# Minibinder substitutions against a Brevibacterium Panacea domain

This site asked a small binder to meet several kinds of chemistry at once: aromatic and aliphatic side chains, positively charged arginines, and exposed backbone groups available for hydrogen bonding. The target was the antitoxin SocA-like Panacea domain-containing protein from Brevibacterium.

Target sequence: MSGAAASVGLTGEFERGTMVQTNAHDVANYILKKTGRIQAIKLQKLCYLAQGWSLAWLRGPLFNDEIRAWRYGPVVYSLYQEHRGLHYLEEWTHGNPDDSHLSADQKKIIDAVIQQNAHKGGLDLVCETHSHEIWKTKFEEAEPSRRGYEVLTVEDIRKEFDRLDDELMKATS

Starting minibinder, 67 residues: MSEEIREKLEELMETLFGIDKRSKKGLYRLEVNEDGEVKVYTTDPNMSDEELDFLEQLLQEAYDKLQ

Every structure and binding outcome here came from computation, not from experiment. The binder met the target mainly through its second helix, with further contacts from helix 1 and a loop. At each step, a script made a pair of substitutions in the running best. Residues belong to the binder unless marked as the target's.

## Step 1: E56D+E61K

On helix 2, E56 grazed target H87, while E61 lay against target G121 and hydrogen-bonded to the backbone of target G122 and L123. After E56D+E61K, the binder was predicted to bind far more loosely, and the starting design was retained. The variant could not be placed reliably. Lysine probably could not replace a carboxylate as an acceptor for backbone NH groups, although shortening E56 may also have mattered.

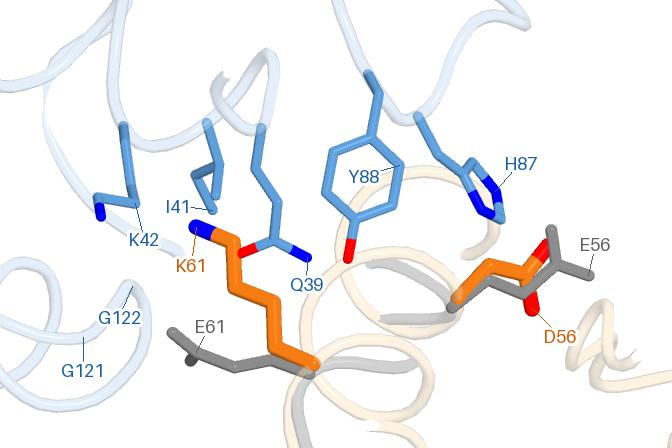
E56D+E61K laid onto the earlier pose near target H87, G121 and G122, with old side chains gray, new ones orange and target residues blue. Each close-up shows one of several predicted models, with close polar atoms joined by dashes; the text follows the consensus of the predictions, so the two can differ.

## Step 2: F54A+L58K

Midway along helix 2, F54 sat among target I41, W70, Y72, V75, Y80 and H83, and L58 touched target I41, Y72, G122, L123 and V126. Were the binder to take on F54A+L58K, the expected result would be a large loss of binding, so the pair was dropped. No dependable model of the complex emerged. Removing a ring and introducing a charge likely disrupted this largely hydrophobic contact.

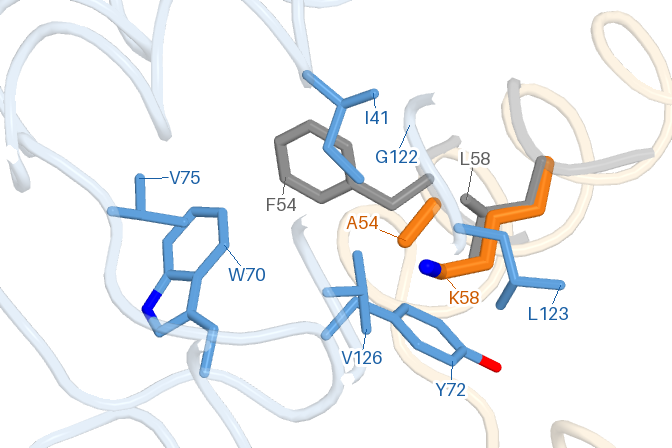
F54A+L58K laid onto the earlier pose, with target I41, W70, Y72, L123 and V126.

## Step 3: S23F+E51D

Loop residue S23 had no lasting target contact, and E51 on helix 2 formed a salt bridge with target R71. In the S23F+E51D variant, the modelled bond with the target was stronger, and both substitutions were carried forward. D51 kept the salt bridge, F23 found no steady partner, and D20 stopped packing against target R71. These contacts did not explain the gain.

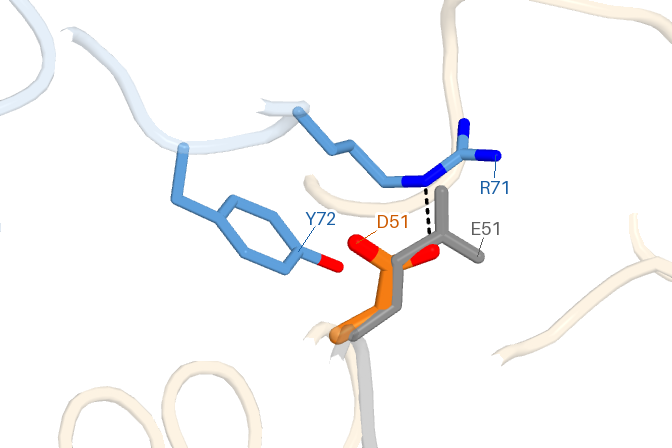
E51D beside target R71 and Y72.

## Step 4: D53H+L58V

D53 on helix 2 hydrogen-bonded to target Y80 and the backbone of target G85, while L58 occupied the patch around target I41 and L123. With D53H+L58V, the binder was predicted to grip the target far worse, and neither substitution was kept. Its placement was uncertain. Valine is shorter than leucine and less suited to a helix, and histidine may have lost the aspartate's hydrogen bonds.

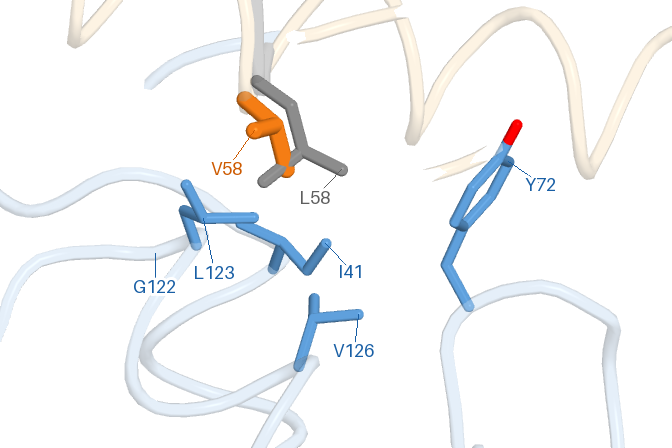
L58V among target I41, Y72, G122, L123 and V126.

## Step 5: D51E+Q57E

D51 paired with target R71. Further along helix 2, Q57 rested against target I41 and H87 and hydrogen-bonded to the backbone of target A40 and I41. After D51E+Q57E, computed binding was much looser, and the running best stood. E51 kept the salt bridge, but E57 lost the bond to target A40, and E61 lost its bond to target L123. A neutral amide, able both to donate and to accept hydrogen bonds, may have suited position 57 better than a charge.

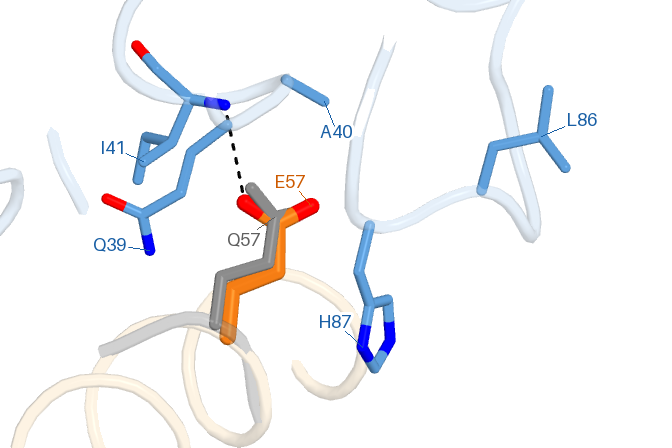
Q57E near target Q39, A40, I41 and H87.

## Step 6: E50D+D51F

Early in helix 2, E50 leaned on target W70 and Y80, next to the salt bridge between D51 and target R71. Taking on E50D+D51F brought a predicted loss of binding, and the pair was discarded. D50 reached the same rings, while F51 touched target R71 and Y72. The added aromatic contact apparently did not make up for the lost charge pairing, though the shorter D50 could have contributed.

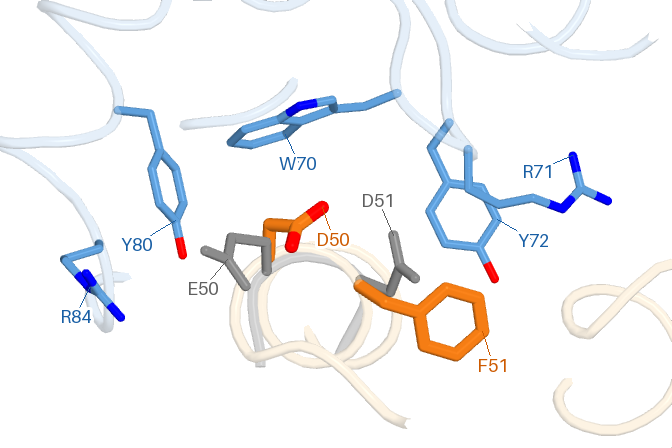
E50D+D51F with target W70, R71, Y72 and Y80.

## Step 7: E61Q+D64A

E61 engaged the backbone of target G122 and L123, and D64, late in helix 2, only brushed target Y88. In the E61Q+D64A variant, predicted binding was weaker than in the running best, which stayed in place. Q61 held the hydrogen bond to target G122 but not to L123, and A64 made no stable contact. A carboxylate seemed to fit this stretch of backbone better than an amide.

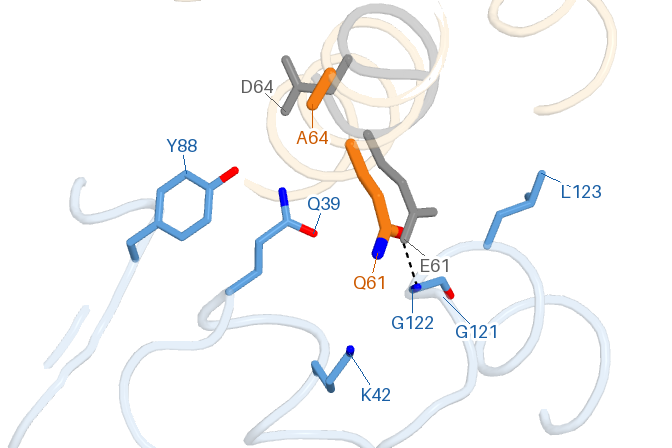
E61Q+D64A near target Y88, G121, G122 and L123.

## Step 8: F17I+F54E

F17 on helix 1 skimmed target R71 and Y72, and F54 filled the target's aromatic pocket. With F17I+F54E, the modelled grip was worse, and the pair was set aside. I17 remained peripheral. E54 still touched target I41, W70 and Y72 but no longer V75, Y80 or H83. Placing a charge in a poorly filled pocket likely cost more than a new hydrogen bond from Q60 to target H87 returned.

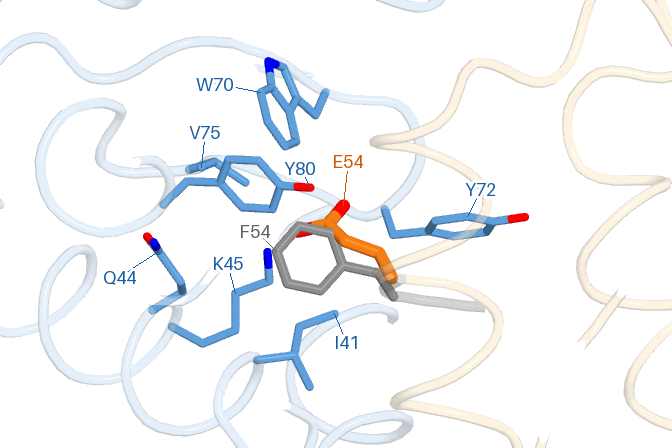
F54E among target I41, W70, Y72, V75 and Y80.

## Step 9: D51E+D53V

D51 was salt-bridged to target R71, and D53 hydrogen-bonded to target Y80 and G85. After D51E+D53V, the binder was expected to bind more loosely, and the running best was unchanged. E51 preserved the bridge, but V53 only grazed target L86 and H87, and F54 lost contact with target Y80. Valine plausibly gave up the hydrogen bonds without supplying much packing in exchange.

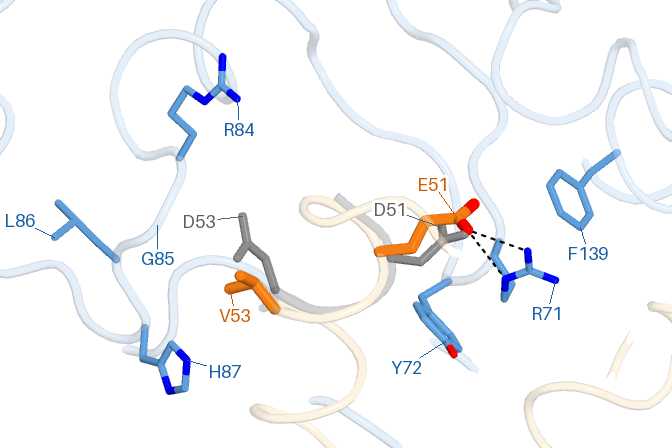
D51E+D53V with target R71, G85, L86 and H87.

## Step 10: D49V+E50V

Near the start of helix 2, D49 made faint contact with target Y80, and E50 lay against target W70 and Y80. Were the binder to adopt D49V+E50V, the computed result would be a loss of binding, so neither was retained. V50 touched both rings, V49 had no regular partner, and D53 lost its bond to target G85. Adjacent β-branched residues may have unsettled the helix, or the acids may have been missed near the target's arginines.

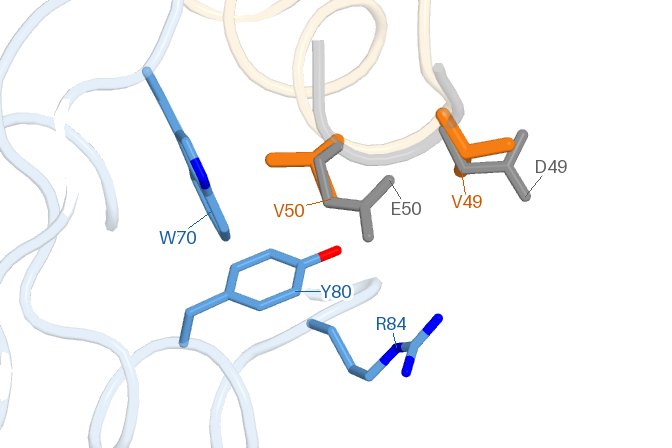
D49V+E50V beside target W70, Y80 and R84.

## Step 11: D53M+F54M

D53 made its polar contacts with target Y80 and G85, while F54 lay in the neighbouring pocket around target W70 and Y72. In the D53M+F54M variant, the predicted bond was far weaker than in the running best, and the pair was dropped. No trustworthy binding geometry was obtained. Two flexible methionines perhaps removed too much at once, both the hydrogen bonds and the rigid ring.

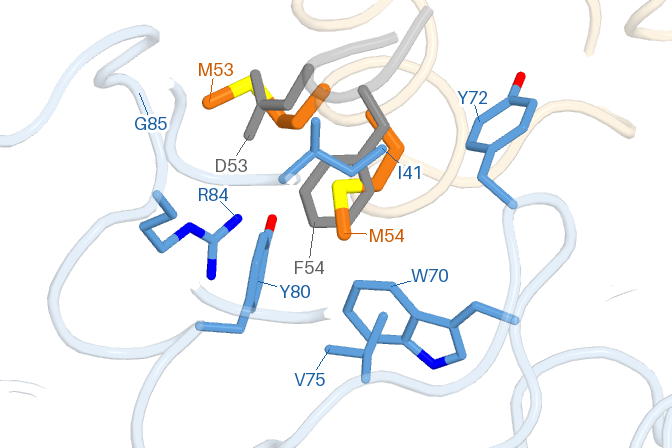
D53M+F54M near target I41, W70, Y72, Y80 and G85.

## Step 12: E50W+D51E

E50 contacted target W70 and Y80, and D51 paired with target R71. With E50W+D51E, the binder was computed to grip the target worse, so the running best remained. W50 touched the same rings and also target G148, while E51 maintained the salt bridge. The contacts offered no clear reason for the decline.

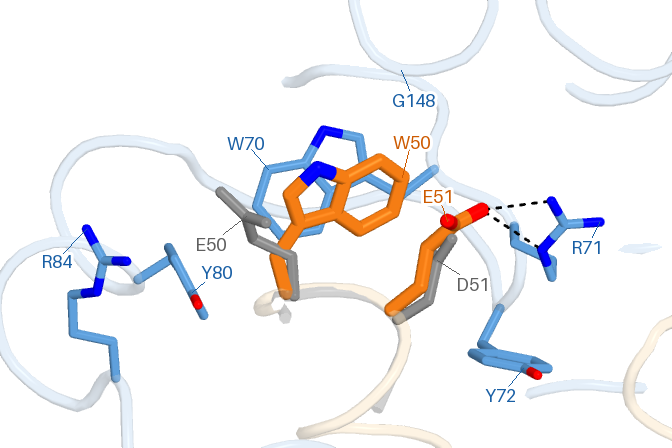
E50W+D51E with target W70, R71, Y80 and G148.

## Step 13: I19G+D53F

In the running best, loop residue I19 rested on target W135 and F139, and D53 hydrogen-bonded to target Y80 and G85. After I19G+D53F, the binder was predicted to bind more tightly and became the running best. G19 had no persistent contact, but F53 spread across target A40, Y80, H83, R84, G85, L86 and H87. This broad packing may have outweighed the lost hydrogen bonds, though glycine could also have relaxed the loop.

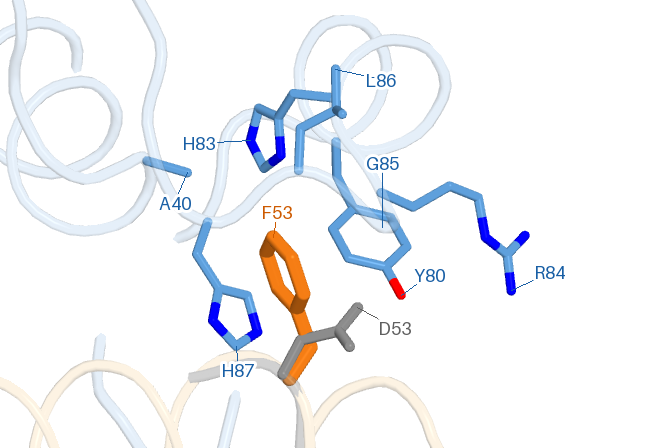
D53F against target A40, Y80 and H83 through H87.

## Step 14: D51Y+D64Y

D51 held its salt bridge to target R71, and D64 lay just within reach of target Y88. Taking on D51Y+D64Y gave a large predicted loss of binding, and both were discarded. Y51 pressed against target R71 and Y72, while Y64 stayed marginal. As with phenylalanine in step 6, a ring at position 51 appeared to be a poor replacement for a negative charge.

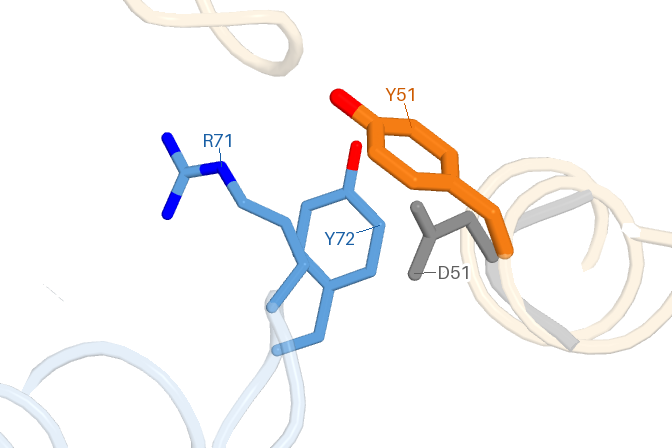
D51Y beside target R71 and Y72.

## Step 15: F17W+E56Y

F17 lightly touched target R71 and Y72, and E56 now both lay against target H87 and hydrogen-bonded to it. In the F17W+E56Y variant, the modelled bond was about as strong as in the running best, which was kept. W17 settled against target R71, and Y56 contacted target H87 without the hydrogen bond. Either both positions tolerated larger rings, or a gain and a loss cancelled.

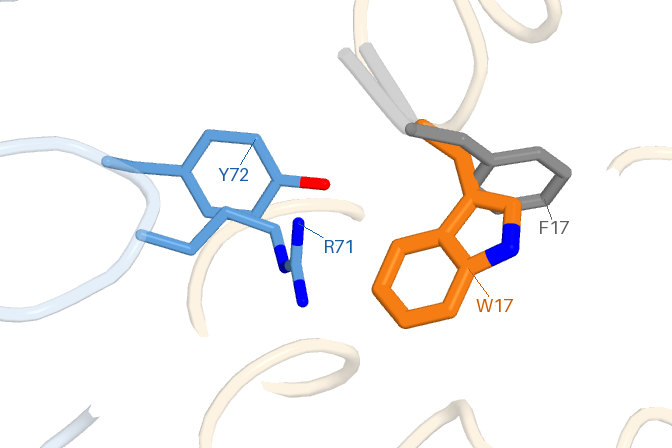
F17W next to target R71 and Y72.

## Step 16: F17W+F54W

F17 sat at the fringe of target R71 and Y72, and F54 touched target Q44 as well as its usual pocket. With F17W+F54W, the expected grip was worse, and the pair was not carried forward. W17 again met target R71, and W54 added target A40, but L16 lost contact with target Y72. Since F17W had also appeared in the neutral step 15, the likelier cause was a ring too bulky for the pocket.

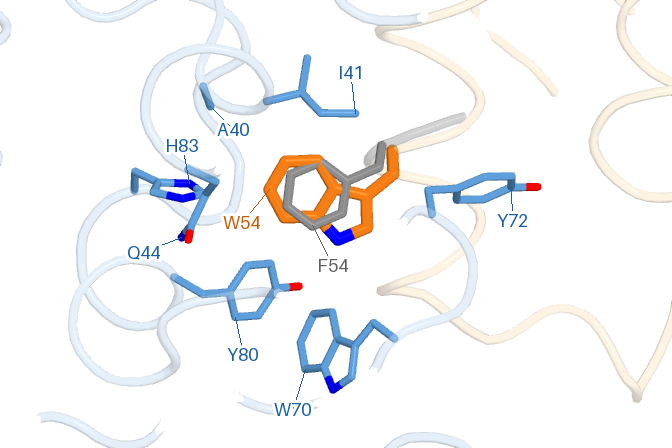
F54W among target A40, I41, Q44, W70, Y72, Y80 and H83.

## Step 17: F23V+F53E

Loop residue F23 had come to rest against target R71, and F53 covered target A40, Y80 and H83 through H87. After F23V+F53E, computed binding was tighter, and this variant became the running best. E53 hydrogen-bonded to target Y80 and the G85 backbone while packing against target Y80 and R84. V23 only skimmed target R71, which N46 and M47 now engaged, and R22 reached target P144. Glutamate may have combined aspartate's polar contacts with some of phenylalanine's packing, although the new loop contacts could equally explain the gain.

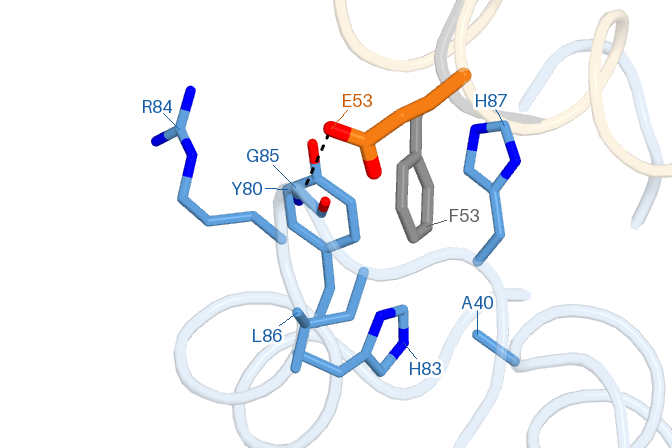
F53E near target Y80, H83, R84 and G85.

## Step 18: E53D+F54M

E53 engaged target Y80, R84 and G85, and F54 occupied the aromatic pocket. Were the binder to take on E53D+F54M, the predicted result would be a loss of binding, so the running best stood. D53 kept the hydrogen bonds but lost target R84, and M54 no longer reached target V75 or H83. Thinner packing at either position, or both, was the probable cause.

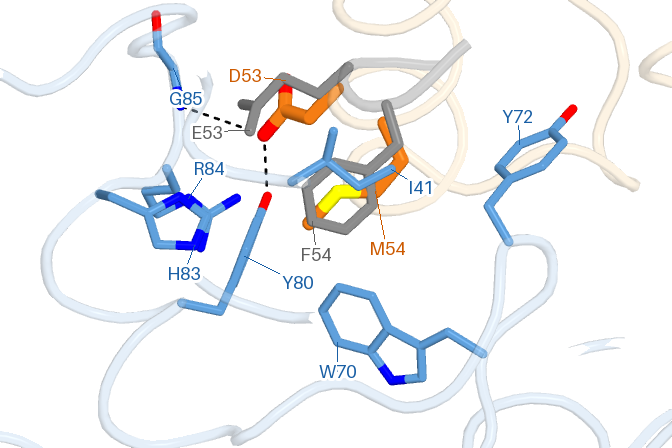
E53D+F54M with target W70, Y72, Y80, H83, R84 and G85.

## The design with I19G+S23V+E51D+D53E

The variant from step 17 ranked highest overall, with a confidently modelled interface and far better predicted binding than the start. It took D51 from step 3, G19 from step 13, and V23 and E53 from step 17.

Final sequence: MSEEIREKLEELMETLFGGDKRVKKGLYRLEVNEDGEVKVYTTDPNMSDEDLEFLEQLLQEAYDKLQ

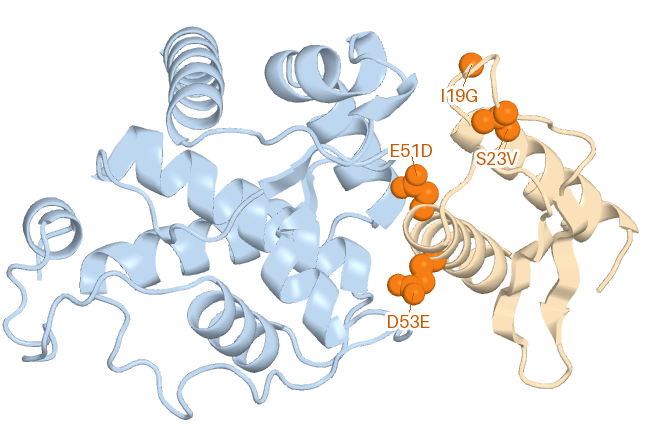
The whole final complex, with the target pale blue, the binder pale orange and side chains that differ from the start as orange spheres.

## What the predictions favored at this site

Because substitutions came in pairs, preferences at single positions remained inferences. The predictions favored a helix with a closely fitted hydrophobic centre: F54 in the pocket lined by target I41, W70, Y72, V75, Y80 and H83, and L58 beside target L123 and V126. Every variant that made these positions smaller, larger, more flexible or charged ranked lower.

Around that centre, the models favored specific polar partners: an acid at 51, preferably aspartate, for target R71; neutral Q57 for the backbone of target A40 and I41; and E61 for the backbone of target G122 and L123. No replacement improved on E50 beside target W70 and Y80. Position 53 accepted either hydrogen bonding or broad aromatic packing, and glutamate both bonded and packed in the top design. Positions 17 and 56 appeared more tolerant, and small residues sufficed at loop positions 19 and 23.

The predictions argued against rings at 51, lysine or glutamine at 61, an acid at 57, and a side chain at 53 that neither bonded nor packed well. They also disfavored tryptophan at 50 or 54, even though it touched more of the target.